# Substitutions in a minibinder against an HxlR-family regulator

The target is an HxlR-family DNA-binding transcriptional regulator from Chitinophaga.

Target sequence: METATCTDKCRTVMPAAEDALYIIAGKWKVRIIIALASGDKRFNELQRTLTGISARVLSNELKDLELNGLVSRKTLDNGTVLYVRNAYADSLRNVMHELVQWGIGHKEKIRNREI

Starting binder sequence: SREERRRRAMMRFFMMAELAWRLAEEGTPESERKLAAALEIMGIAADVDPDEAERIYREVFLN

Structure prediction before any mutation:
Amino acid sequence: METATCTDKCRTVMPAAEDALYIIAGKWKVRIIIALASGDKRFNELQRTLTGISARVLSNELKDLELNGLVSRKTLDNGTVLYVRNAYADSLRNVMHELVQWGIGHKEKIRNREI
Amino acid sequence: SREERRRRAMMRFFMMAELAWRLAEEGTPESERKLAAALEIMGIAADVDPDEAERIYREVFLN
Repeated sequence: METATCTDKCRTVMPAAEDALYIIAGKWKVRIIIALASGDKRFNELQRTLTGISARVLSNELKDLELNGLVSRKTLDNGTVLYVRNAYADSLRNVMHELVQWGIGHKEKIRNREI
Repeated sequence: SREERRRRAMMRFFMMAELAWRLAEEGTPESERKLAAALEIMGIAADVDPDEAERIYREVFLN
């Protein structure tokens, strides 16, 4: 059996889980992903959509999103660079949805003395 | 209190994210205008200002 050790698996899973959680609670990353859900965009189009973000911050956030497999860059034949939301980002949408739904139901159970 | 404001801001942020994602997928001119507002509300909530986020939400989505 040549699978990674528990330590190797923990090392791989923990950073990804931490990045996912950080992305969900972060100021810009989820909003960037959502902005790209309406279509591929150039850098300046994203900046205009995300009021108040500086170019430096947007650049850093996009690099982080690329490293996490949530966003890709696509270079068109004319040299235009577009940012693209990867299908993997839909997995974060589902996580956020379930977090909200669980929390709503939990508060209802507490309020109604079901637990 | 500050903890209560953070909890309200977090709730607003995630609620708006669900709505914003749906608006982004609809692609109509009306949904695009509401998407911009939803993204702004998320930003305000992320800065722990739930009262401003609620004001914008009421203006855009309830009227």

All structures and effects on binding are computed rather than measured, and may be mistaken.

1. The first variant combines M11R and E18L in binder helix 1 with G43E in helix 2. M11 has no steady contact, E18 hydrogen-bonds to target H97, and G43 grazes target R31. Predicted binding is weaker, so the starting design remains the running best. L18 meets target M96, H97 and V100, and E43 forms salt bridges with target K27 and R31. These gains may be outweighed by R11 lying near the like-charged target K107 and by lost hydrogen bonds, including the backbone bond between binder L39 and target R31.

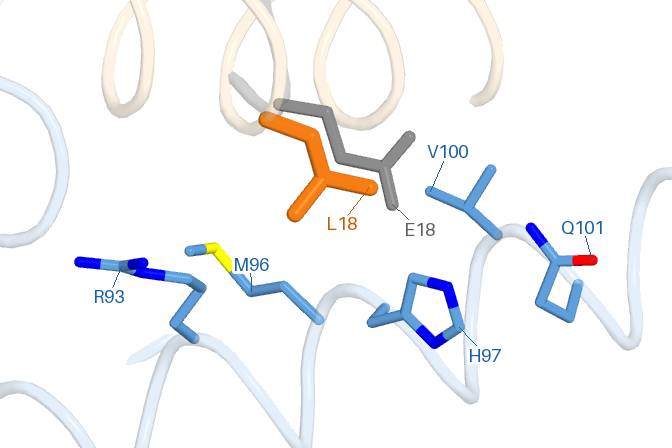
E18L near target R93, M96, H97, V100 and Q101, with the old side chain gray, the new one orange and target residues blue. These views use one predicted model apiece and draw its polar contacts as dashes; only those that persist from model to model count as bonds in the text.

2. E30R reverses a charge in helix 2, at a position without steady target contact. Computed binding goes down. The arginine finds no partner on the target either, so the contacts do not explain the loss.

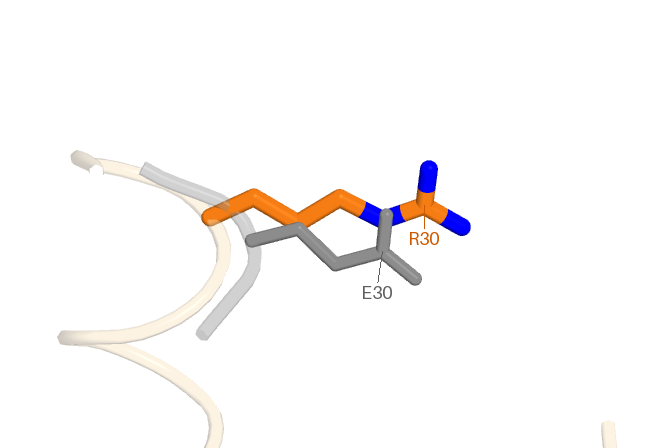
E30R, with no target residue close enough to show.

3. F14V, W21L, D47E and Y57F enter together. In helix 1, F14 rests against target I24 and M96, and W21 against target I33, I34 and R93. D47 in helix 2 pairs with target K27, while Y57 in helix 3 has no steady contact. The predicted effect is strongly negative. No reliable binding arrangement emerges, possibly because smaller side chains cannot cover the same nonpolar surface, though no substitution is isolated.

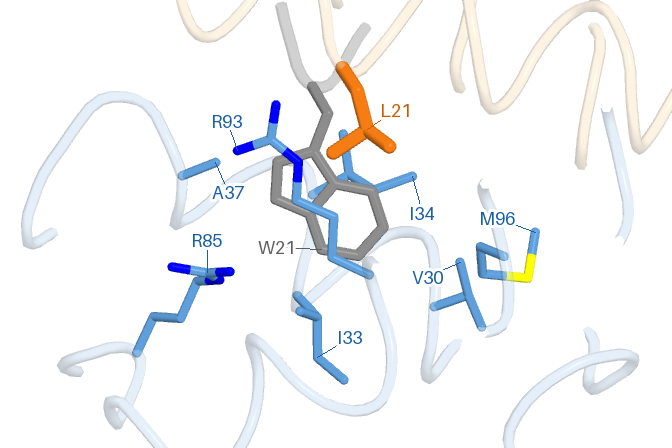
W21L among target residues including I33, I34, A37, R93 and M96.

4. This variant carries L35M and E40R in helix 2 and I56R in helix 3. L35 lightly brushes target I34 and S38, and the other two lack steady contacts. The set is predicted to boost binding and becomes the running best. M35 settles against target I34 and R40 against target T51. Binder E32 also gains a hydrogen bond to target S38, and binder L39 reaches target A35. Helix 2 probably fits more closely, but the credit cannot be divided.

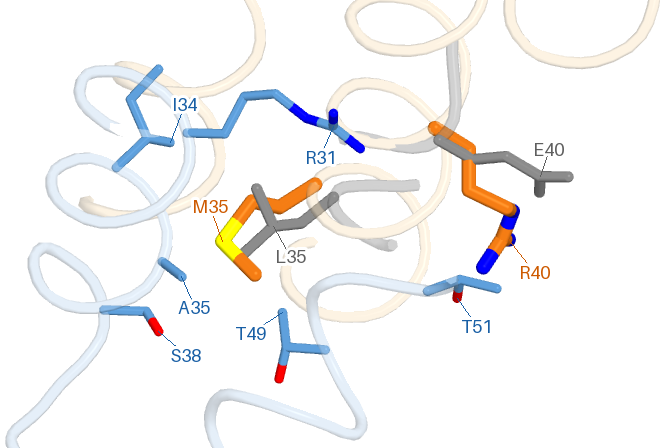
L35M and E40R with target R31, I34, A35, S38, T49 and T51.

5. M42L replaces a helix 2 methionine that lies against target R31 and I34. Predicted binding is far weaker. The binder can no longer be placed with confidence. Since both residues are hydrophobic, the site probably depends on methionine's reach and flexible, unbranched shape.

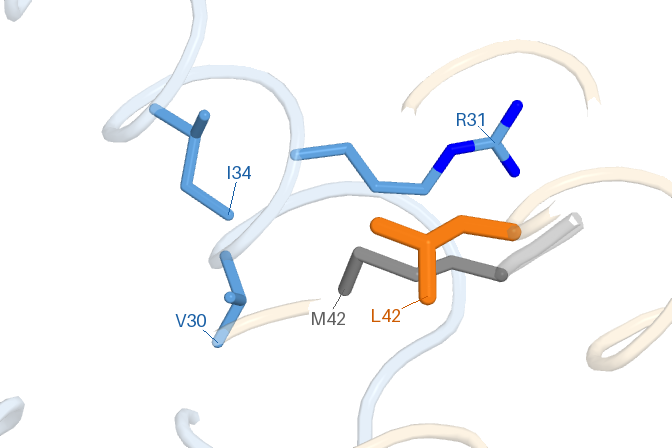
M42L beside target V30, R31 and I34.

6. D47E lengthens the binder side chain that forms a salt bridge with target K27. The substitution is predicted to diminish binding. E47 keeps the bridge and also leans against the lysine, so the contacts offer no clear cause. The longer chain may be costlier to hold in place.

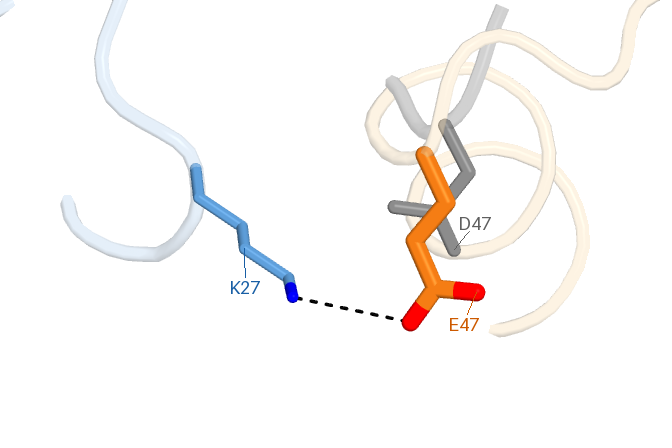
D47E next to target K27.

7. G43N adds an amide side chain where helix 2 only skims target R31. The predicted effect is negative. N43 hydrogen-bonds to that arginine, but binder F14, E32 and R40 lose their contacts with target M96, S38 and T51, respectively, and binder E25 nears the like-charged target D90. Added bulk here may shift the binder, which would also fit the variant containing G43E.

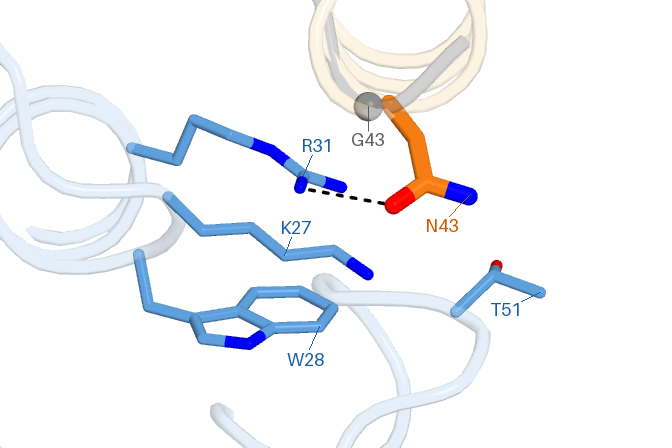
G43N with target K27, W28, R31 and T51.

8. F13I, E18K and E25D in helix 1 accompany M35Q in helix 2. F13 grazes target I24, G26, K27 and R31, and E18 hydrogen-bonds to target H97. E25 forms a salt bridge with target R93, and M35 touches target I34. Computed binding goes down sharply. No dependable complex is modelled, and the reversed charge, the shortened acid and the polar group facing an isoleucine could each contribute.

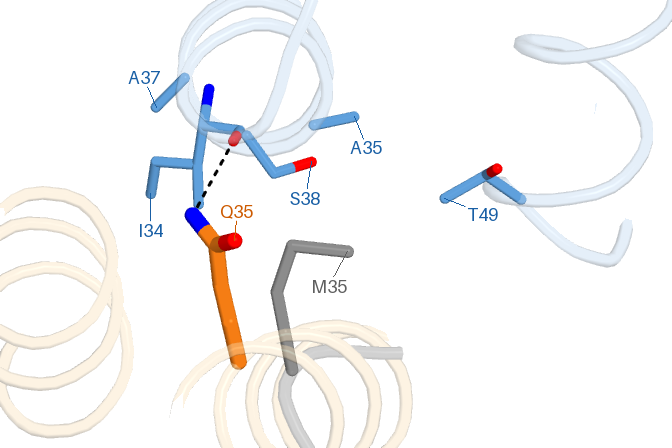
M35Q near target I34, A35, A37, S38 and T49.

9. W21Q exchanges the binder tryptophan that spans target I33, I34, A37, R93 and M96 in the running best. This is predicted to weaken binding. Q21 hydrogen-bonds to target R85 but retains only R93 of the former partners. The polar bond apparently cannot replace a broad ring covering mostly nonpolar surface.

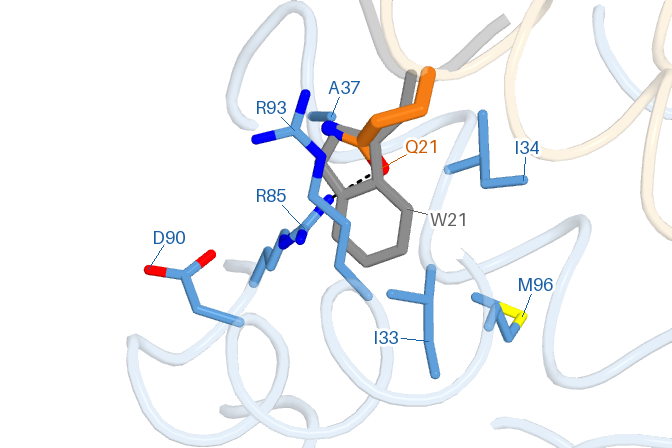
W21Q among target residues including I33, I34, R85, R93 and M96.

10. Here the substitutions are A17W, W21N, A24F and D47Q. In helix 1, A17 just reaches target V30 and I34, W21 covers the patch around target I34, and A24 sits against target A37 and S38. D47 pairs with target K27. Predicted binding is much weaker. The binder's placement becomes uncertain. Large rings may crowd the alanine sites while the tryptophan contacts and salt bridge are forfeited, but these effects cannot be separated.

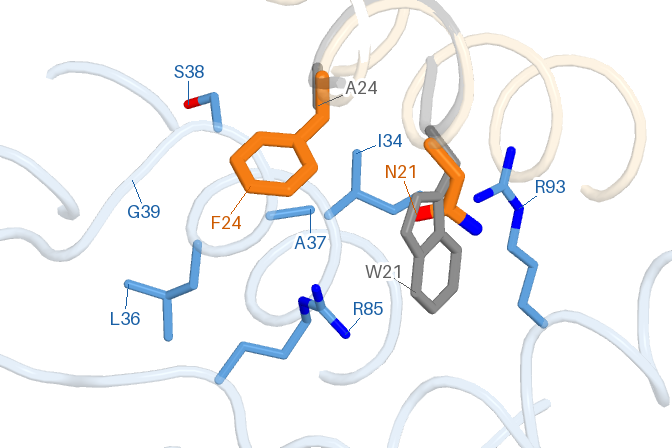
W21N and A24F, overlaid on the earlier design's pose, near target residues including I34, A37, S38 and R93.

11. M15I and M16A in helix 1 are joined by E32R in helix 2. M15 contacts target V100, M16 has no steady partner, and E32 hydrogen-bonds to target S38. Together they are predicted to diminish binding. I15 scarcely reaches the valine and R32 holds no contact, while binder L39 and R40 lose target A35 and T51, respectively. New contacts by binder M35 and M42 seem insufficient to compensate.

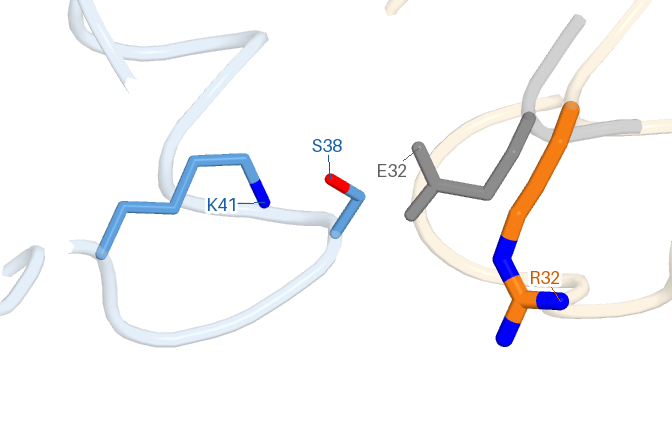
E32R beside target S38 and K41.

12. This variant combines F14Y, W21V and A46W. F14 touches target I24, M96 and L99, W21 covers the patch around target I34, and A46 in helix 2 meets target K27. Computed binding goes down. Y14 hydrogen-bonds to the backbone of target I24 and W46 spreads over target A25, G26 and K27, but V21 keeps only target I34 and R93. Reduced coverage at binder position 21 is a plausible cause, as with W21Q.

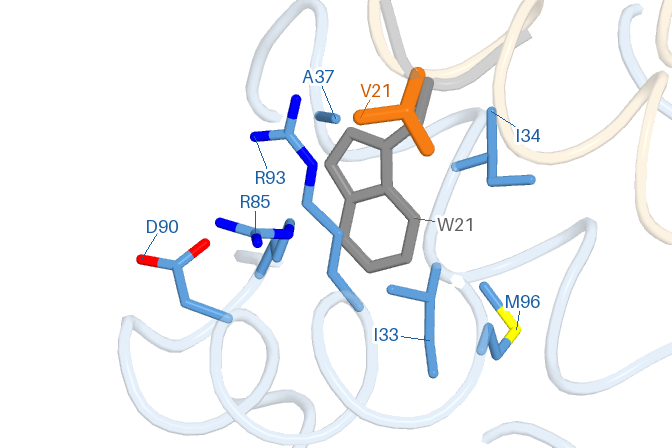
W21V with target residues including I33, I34, A37, R93 and M96.

13. M10L alters a helix 1 residue that has no steady target contact. Predicted binding is stronger, and L10 joins the running best. The leucine makes no steady contact either, so the interface does not explain the gain. An effect on the binder's own fold is possible.

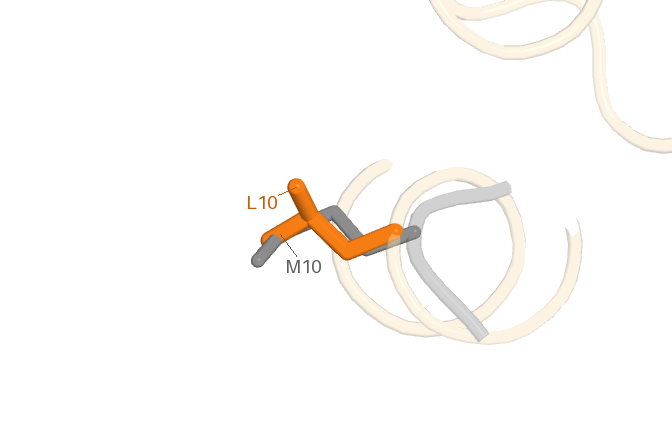
M10L, with no target residue within drawing distance.

14. K34E reverses the charge of a helix 2 residue with no steady partner on the target. The predicted effect is large and negative. Binder E34 likewise lacks a partner, and binder E32 gains a salt bridge to target K41. Neither observation accounts for the drop.

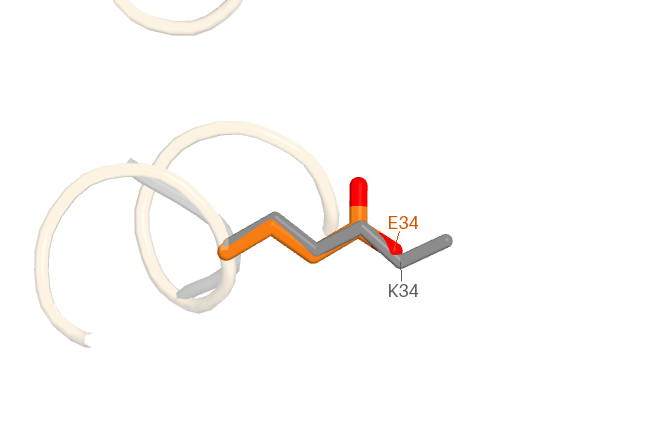
K34E, with no target residue near enough to appear.

15. W21Q is now combined with A24L and R40H. W21 covers the patch around target I34, A24 adjoins target A37 and S38, and R40 lies against target T51. The combination is predicted to weaken binding greatly. No convincing bound arrangement is found. The loss exceeds that of W21Q in variant 9, suggesting an added cost from crowding by L24, the shorter reach of H40, or both.

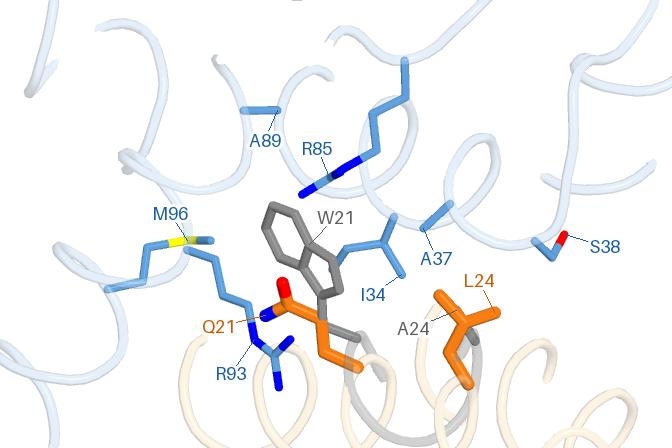
W21Q and A24L near target residues including I34, A37, S38 and R93.

16. R12M in helix 1, P29E and A36E in helix 2, and V48G in a loop all replace residues without steady target contacts. Computed binding goes up, and all four are kept. Only E36 reaches the target, brushing its T49, so contacts explain little. The more negative net charge or altered backbone flexibility might contribute.

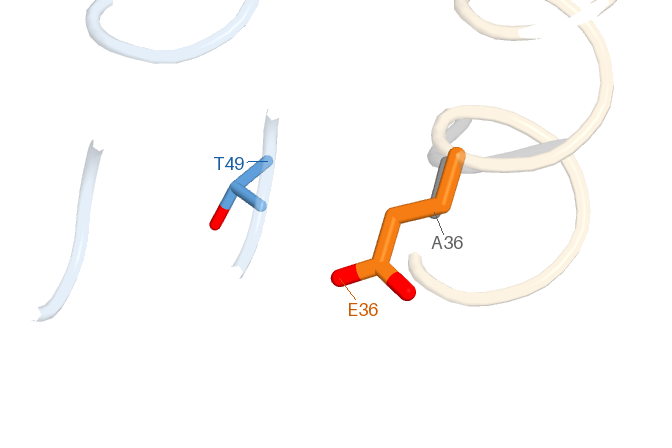
A36E beside target T49.

Variant 16 is the best design overall, with far stronger predicted binding than the start and a confidently modelled interface. It carries M10L, R12M, P29E, L35M, A36E, E40R, V48G and I56R.

Final binder sequence: SREERRRRALMMFFMMAELAWRLAEEGTEESERKMEAALRIMGIAADGDPDEAERRYREVFLN

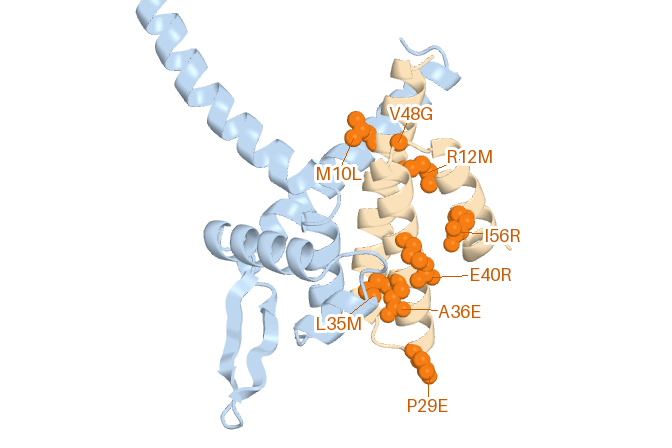
The final complex, with the target pale blue, the binder pale orange and side chains that differ from the start as orange spheres.

The predictions favor a hydrophobic center built around target I34 and M96. On the binder, this means a broad aromatic ring at W21 and a flexible methionine at M42, supported by nonpolar F14, M15, M35 and L39. Small residues remain where the binder approaches closely, at A20, A24, G43 and A46. Around this center, binder E25 and D47 form salt bridges with target R93 and K27, and binder E18 and E32 hydrogen-bond to target H97 and S38, respectively.

The predictions disfavor shrinking binder W21, branching M42, lengthening D47, enlarging G43, and reversing the charge of E30 or K34. Variants that trade established contacts for new polar bonds fare poorly. Every predicted gain leaves the central residues intact and comes from substitutions at the edge of the interface or away from it.